User: The target is the biotin carboxyl carrier protein subunit of acetyl-CoA carboxylase from Robertkochia marina: MPERYRARVNDKHEFSLSEDDLKGLDIVKTDDDTYHIIYNNQSVFLRVIKSDSSSGVYQMEMDGALFDITLEKPLDLFIKEMGFSVGKGALVDRVTAPMPGLLLDVYVEEGQEVEKDEPLLVLEAMKMENVILSPRKGVISGIMQEKGQTVDKGTELISFE
The starting nanobody is: QVQLQESGGGLVQAGGSLRLTCALSERVSNINPMGWFRQPPGKEREFVASLNWIDGRTHYTDSVKGRFTISRDNAENTLYLQMNSLKTEDTAVYYCAAYIRDPDDPNVLQLYWGQGTQVTVSS

Predicted structure:
Amino acid sequence: MPERYRARVNDKHEFSLSEDDLKGLDIVKTDDDTYHIIYNNQSVFLRVIKSDSSSGVYQMEMDGALFDITLEKPLDLFIKEMGFSVGKGALVDRVTAPMPGLLLDVYVEEGQEVEKDEPLLVLEAMKMENVILSPRKGVISGIMQEKGQTVDKGTELISFE
Amino acid sequence: QVQLQESGGGLVQAGGSLRLTCALSERVSNINPMGWFRQPPGKEREFVASLNWIDGRTHYTDSVKGRFTISRDNAENTLYLQMNSLKTEDTAVYYCAAYIRDPDDPNVLQLYWGQGTQVTVSS
């Protein structure tokens, strides 16, 4: 059974796609980041500028115009809601809220040494208590939110030295 | 690919009991909380109960306190919901949910849902 994907382009346009939609696509990769497409008897050249398959976020250029694309796989509805904006391959120096929620408790203080996976705080989302664990060993340099505050996804909670 | 499978739903008379089971399709060591939600006919999905996988604390919506018990087995592969003294208003599709940390990015929590199991309480 073909799975359905959802693409959002420039935060305005949504498309529901399946593998069957790909069968009629006349597309050839012409360079490491460039594709040639024949659509409605017209040649279209597409350049991929950014590609982050783990987050489903892409940026593409076509005819000098930029397109921001978010791709949702059937299972990505569960994953995308919990992603952090912390860059891959960079040293993790902060913890951000993975979803909107209520900060129920903070277990650590500025200057405290913590180990990887040590409980830092509790964030209530969807009535479920999420214990946010330290992503690394380190020393807490800042605690940006207080118990009882409501936070949005991406709000900085904890920073490391 | 982690999947959640609910079982144990069915038709039961008011005052009766059912035990729901939620099994993961593979072993997962990164569970944060797990819980049960339900969707009554014509209504939005609502919270029922949760279990904090790290410290074992449980939470219940007020309408089920004292009647429902959330628990897990010692192998930690399975979540249970024991439903006693069932009422007609407990009729709903029951869903299992889990937050699981991404093994490659510890700042990412992933929410997984089961397919749901129907519970019907007749008077």
């Amino acid at each position: 059974m073909p799975e359905r994907y959802r693409a959002r382009v420039n935060d305005k346009h949504e498309f529901s796609l399946s593998e069957d939609d790909l069968k009629g696509l006349d597309i050839v990769k012409t360079d490491d980041d460039t594709y040639h497409i024949i659509y409605n008897n017209q040649s279209v050249f597409l350049r991929v500028i950014k590609s982050d398959s783990s987050s489903g976020v892409y940026q593409m250029e076509m005819d000098g115009a930029l397109f921001d694309i978010t791709l949702e796989k059937p299972l990505d509805l569960f994953i995308k809601e919990m992603g952090f904006s912390v860059g891959k391959g960079a040293l993790v120096d902060r913890v951000t809220a993975p979803m909107p929620g209520l900060l129920l408790d903070v277990y650590v203080e500025e200057g405290q040494e913590v180990e990887k996976d040590e409980p830092l705080l509790v964030l209530e989302a969807m009535k479920m208590e999420n214990v946010i664990l330290s992503p690394r060993k380190g020393v807490i340099s800042g605690i940006m939110q207080e118990k009882g505050q409501t936070v949005d996804k991406g709000t900085e909670l904890i920073s490391f030295e | 690919q982690v999947q959640l499978q609910e079982s144990g739903g069915g038709l039961v008379q008011a005052g009766g009991s059912l035990r729901l089971t939620c099994a993961l399709s593979e072993r997962v060591s990164n569970i944060n909380p797990m819980g049960w939600f339900r969707q009554p006919p014509g209504k939005e999905r609502e919270f029922v109960a949760s279990l904090n996988w790290i410290d074992g604390r449980t939470h219940y919506t007020d309408s089920v306190k004292g009647r429902f018990t959330i628990s897990r087995d010692n192998a930690e592969n399975t979540l249970y919901l024991q439903m006693n003294s069932l009422k007609t208003e407990d009729t709903a599709v029951y869903y299992c949910a889990a937050y699981i940390r991404d093994p490659d990015d510890p700042n990412v929590l992933q929410l997984y849902w089961g397919q749901g199991t129907q519970v019907t309480v007749s008077s």
What is the site like?

Expert: On the target, it spans strands bearing V95, D105, Y107, V122, M128 to L133, and loops bearing P98, M99, M126, K127 and P135, mixing hydrophobic and charged side chains. Numbering runs sequentially along each chain, with no antibody scheme. All structures and outcomes here are computed, not measured. The starting nanobody, our baseline, cannot be placed reliably on the target.

User: What does Y99D do in the binder's CDR3?

Expert: It ranks lower. An aromatic ring gives way to a small acid, but neither version docks convincingly, so contacts offer no explanation.

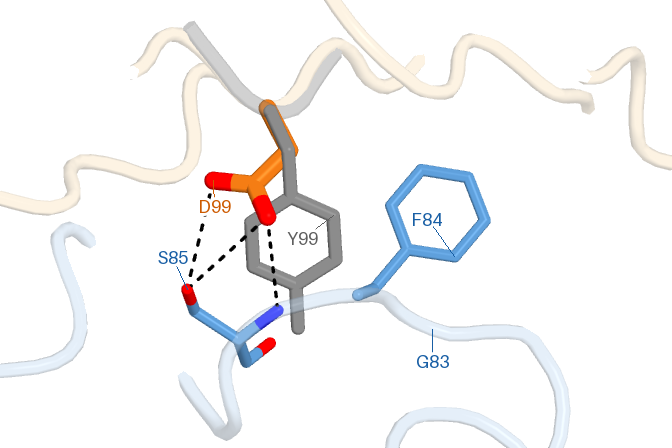
Y99D near target G83, F84 and S85, with the old binder overlaid on the new pose: old side chain gray, new one orange, target residues blue. In every panel, a dashed line is a polar contact in that particular model; the text counts only contacts that most of the models share.

User: And L111Y, also in CDR3?

Expert: It comes out behind in the prediction. The pose remains uncertain with the larger ring, leaving the cause unclear.

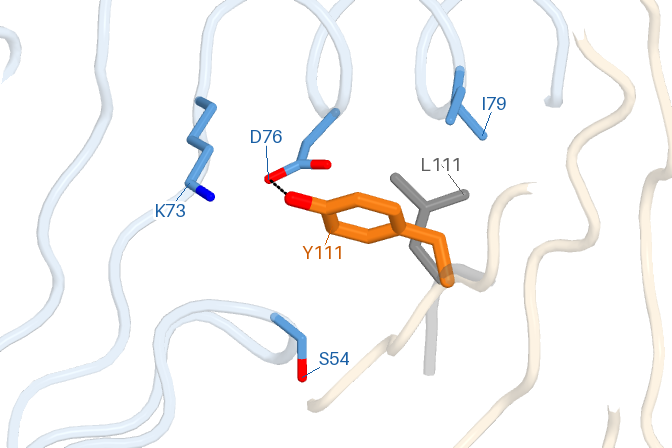
L111Y with target S54, K73, D76 and I79.

User: How about S50N in CDR2?

Expert: Predicted binding is weaker. Neither serine nor the larger amide gives a trustworthy pose to interpret, and the starting sequence remains the baseline.

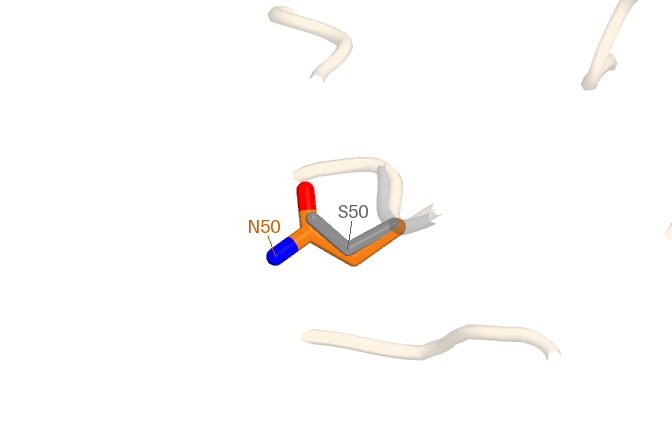
S50N, with no target residue near enough to draw.

User: What happens with D55L in CDR2?

Expert: It ranks far higher and becomes the baseline. With aspartate there is no dependable pose; with leucine, the side chain rests against target Y107 and V131. That hydrophobic patch probably suits leucine much better than a charge that is costly to strip of water.

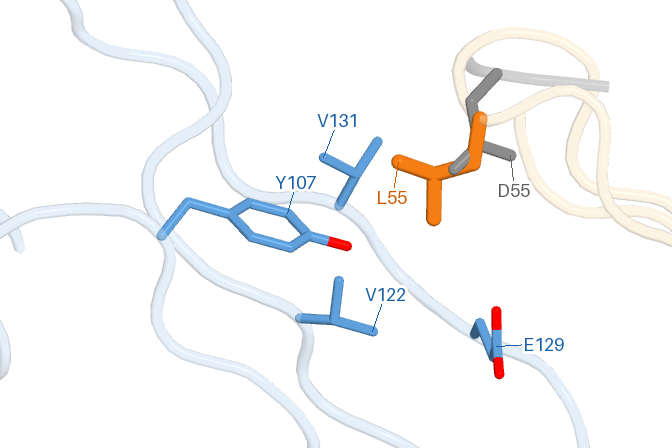
D55L with target Y107, V122, E129 and V131.

User: And S29T in CDR1?

Expert: The ranking is essentially unchanged, so the swap is not kept. Serine makes no consistent contact, and threonine only grazes target D63, suggesting this position contributes little.

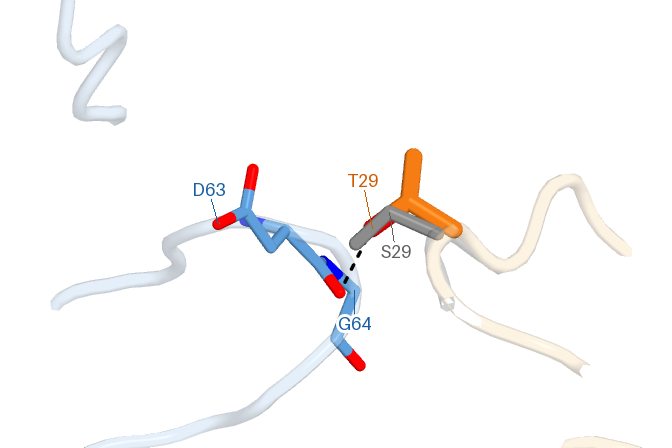
S29T with target D63 and G64.

User: What about N107L in CDR3?

Expert: It is expected to be a stronger binder, and the swap joins D55L in the baseline. Asparagine only brushes target A97 and P98, whereas leucine settles against target V95 and P135.

The pose also moves. Binder L55 gains target V122 and binder P106 gains target P135, while binder V108 leaves target K153 and binder L109 loses a backbone hydrogen bond to target P98. The new hydrophobic contacts plausibly outweigh those losses.

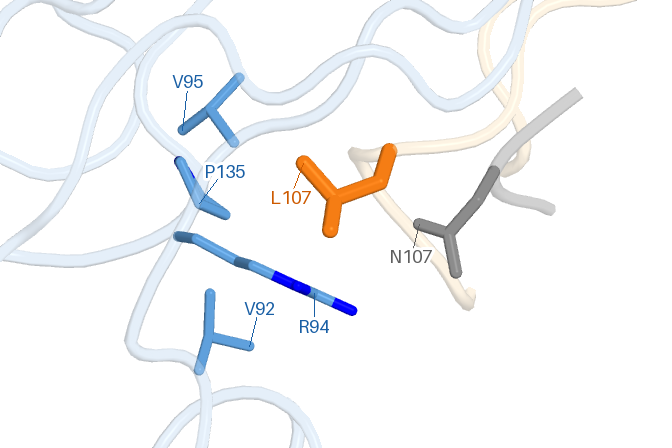
N107L with target V92, R94, V95 and P135.

User: How does P106D fare next door?

Expert: It comes out about level, and the baseline keeps proline. Both residues lie against target P135, and aspartate adds a salt bridge to target K116. The cost of desolvating the charges, or of losing proline's rigidity, may cancel that gain.

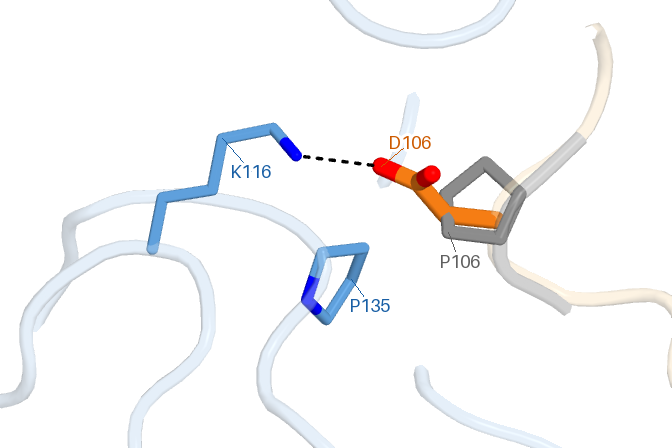
P106D with target K116 and P135.

User: What does L55S do?

Expert: Predicted binding is much weaker. Leucine covers target Y107, V122 and V131, but with serine the pose becomes unreliable. Since serine is uncharged, the benefit of D55L seems to depend on hydrophobic bulk, beyond just removing an acid.

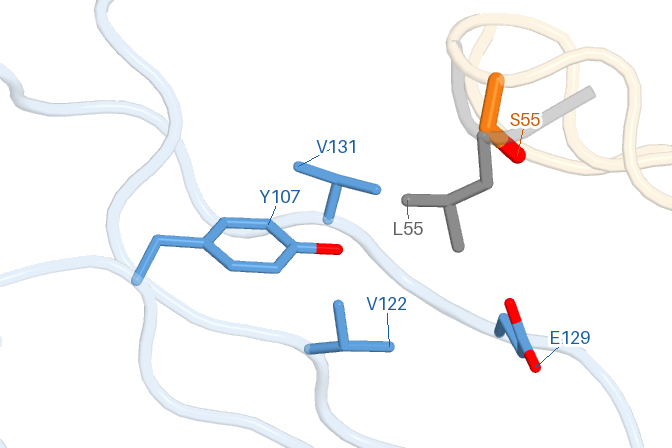
L55S with target Y107, V122, E129 and V131.

User: And Y99L?

Expert: It ranks far lower. The binder's tyrosine spans target M99, M128 and N130, while leucine holds only M128. The pose shifts: binder N32 gains target N130 and a hydrogen bond to target V131's backbone, binder I54 gains target L133, and binder L55 loses target V122. Those gains apparently cannot replace the broad ring.

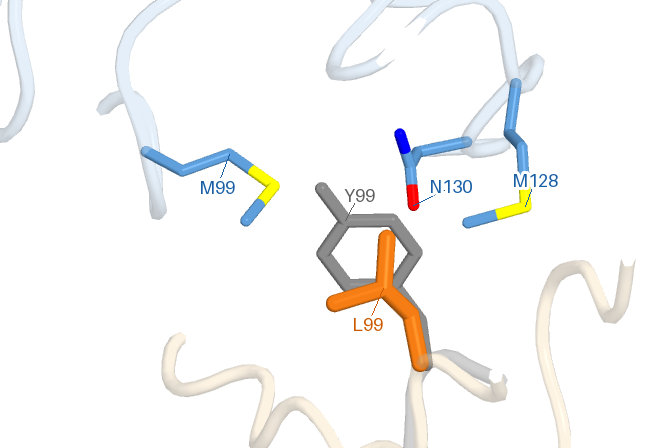
Y99L with target M99, M128 and N130, the old binder overlaid on the new pose.

User: What about Y99E?

Expert: This swap comes out far behind in the prediction. Glutamate still reaches target M99 and M128, but loses tyrosine's contact with N130 and puts a charge beside the methionines. With aspartate and leucine also ranking lower, the position likely favors a large aromatic face.

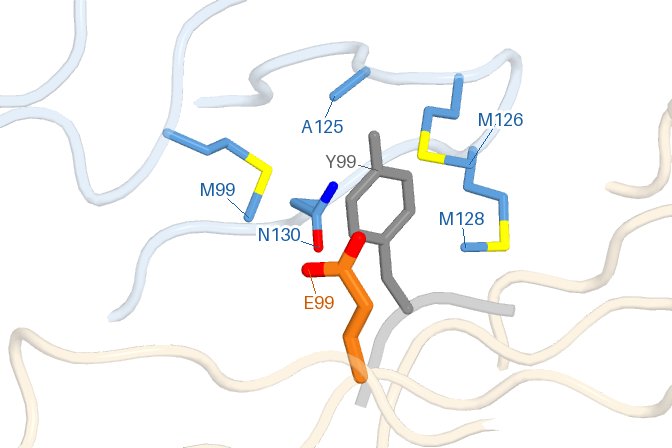
Y99E with target M99, A125, M126, M128 and N130.

User: How does L107G compare with the baseline?

Expert: It is expected to be a weaker binder. Leucine's contacts with target V95 and P135 vanish, and glycine merely skims target P98. Having no side chain, it presumably leaves that patch uncovered and may loosen the loop.

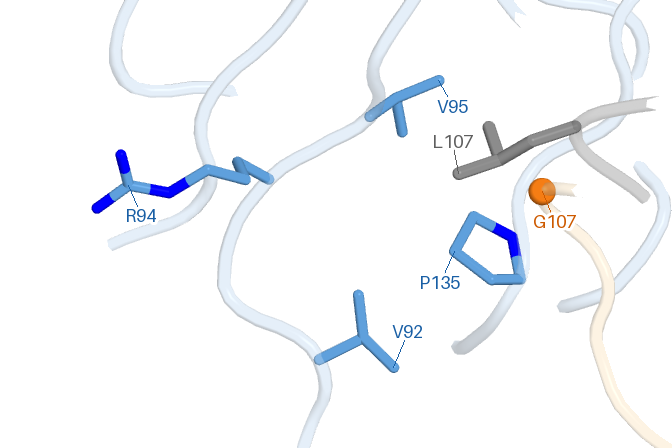
L107G with target V92, R94, V95 and P135.

User: And L107Y?

Expert: It ranks lower, so leucine stays. Tyrosine keeps target V95, leans on target R94 and hydrogen bonds to its backbone, but gives up target P135. Of the residues tried here, only leucine bridges V95 and P135, which suggests that fit matters more than size or an added hydrogen bond.

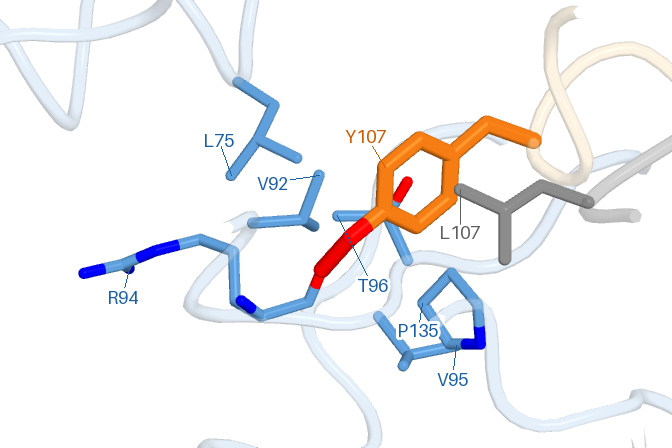
L107Y with target L75, V92, R94, V95, T96 and P135.

User: What happens with R57I in CDR2?

Expert: Predicted binding is far weaker, and the baseline keeps arginine. Its long, positive side chain forms salt bridges with target D105 and E129, whereas isoleucine hardly reaches E129. The swap probably leaves these acids without a partner.

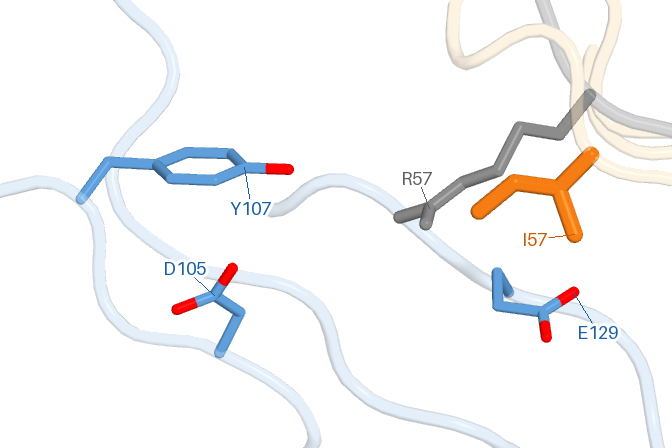
R57I with target D105, Y107 and E129.

User: How about P33A in CDR1?

Expert: It comes out ahead in the prediction and is carried into the baseline. Proline presses against target M128, E129 and N130, which alanine touches only lightly. However, neighboring binder N32 now nestles against target N130 and V131 and hydrogen bonds to V131's backbone, while binder L55 loses target V122. Removing the rigid ring may let the loop seat N32 better.

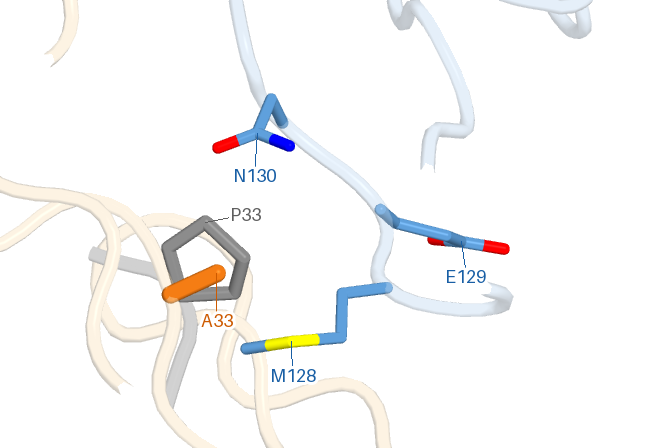
P33A with target M128, E129 and N130, the old binder overlaid on the new pose.

User: And N32Q beside it?

Expert: It ranks much lower and is not kept. Asparagine's snug contacts and its hydrogen bond to target V131's backbone give way to glancing contact with target E129, N130 and V131, although binder A33 moves closer to target M128. Glutamine has the same amide, so its extra methylene likely spoils the geometry.

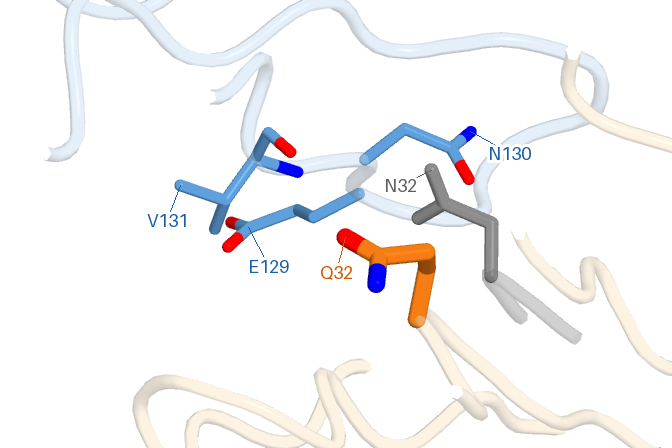
N32Q with target E129, N130 and V131.

User: Which design is best overall?

Expert: The one carrying D55L, N107L and P33A, which ranks far higher than the start and has a confidently predicted interface: QVQLQESGGGLVQAGGSLRLTCALSERVSNINAMGWFRQPPGKEREFVASLNWILGRTHYTDSVKGRFTISRDNAENTLYLQMNSLKTEDTAVYYCAAYIRDPDDPLVLQLYWGQGTQVTVSS

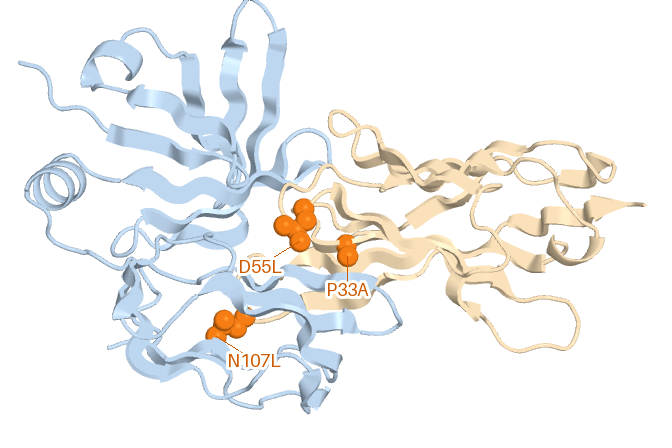
The whole final complex, target pale blue and binder pale orange, with side chains that differ from the start as orange spheres.

User: What does this target want from a binder?

Expert: The predictions favor hydrophobic side chains on hydrophobic patches, with well-placed polar partners alongside. The binder's leucine at 55 covers target V131, and its leucine at 107 bridges target V95 and P135. Its tyrosine at 99 spreads over target M99, A125, M126, M128 and N130. Its arginine at 57 pairs with target D105 and E129, and its asparagine at 32 bonds to target V131's backbone, apparently helped by alanine at 33.

Other contacts are less tested. Binder F37, L111 and W113 surround target M126, binder F47 meets target K127, and binder S50 and N52 hydrogen bond to the backbone of target K127 and E129, respectively. Binder I54 lies against target V131 and L133, and binder L109 against target P98, M99 and N130.

On the binder, the predictions argue against small polar residues at 55, losing the ring at 99, removing the charge at 57, lengthening the amide at 32, and asparagine, glycine or tyrosine at 107. An added salt bridge or hydrogen bond does not by itself ensure stronger predicted binding, and what they favor most consistently is a side chain whose size and chemistry both match its patch.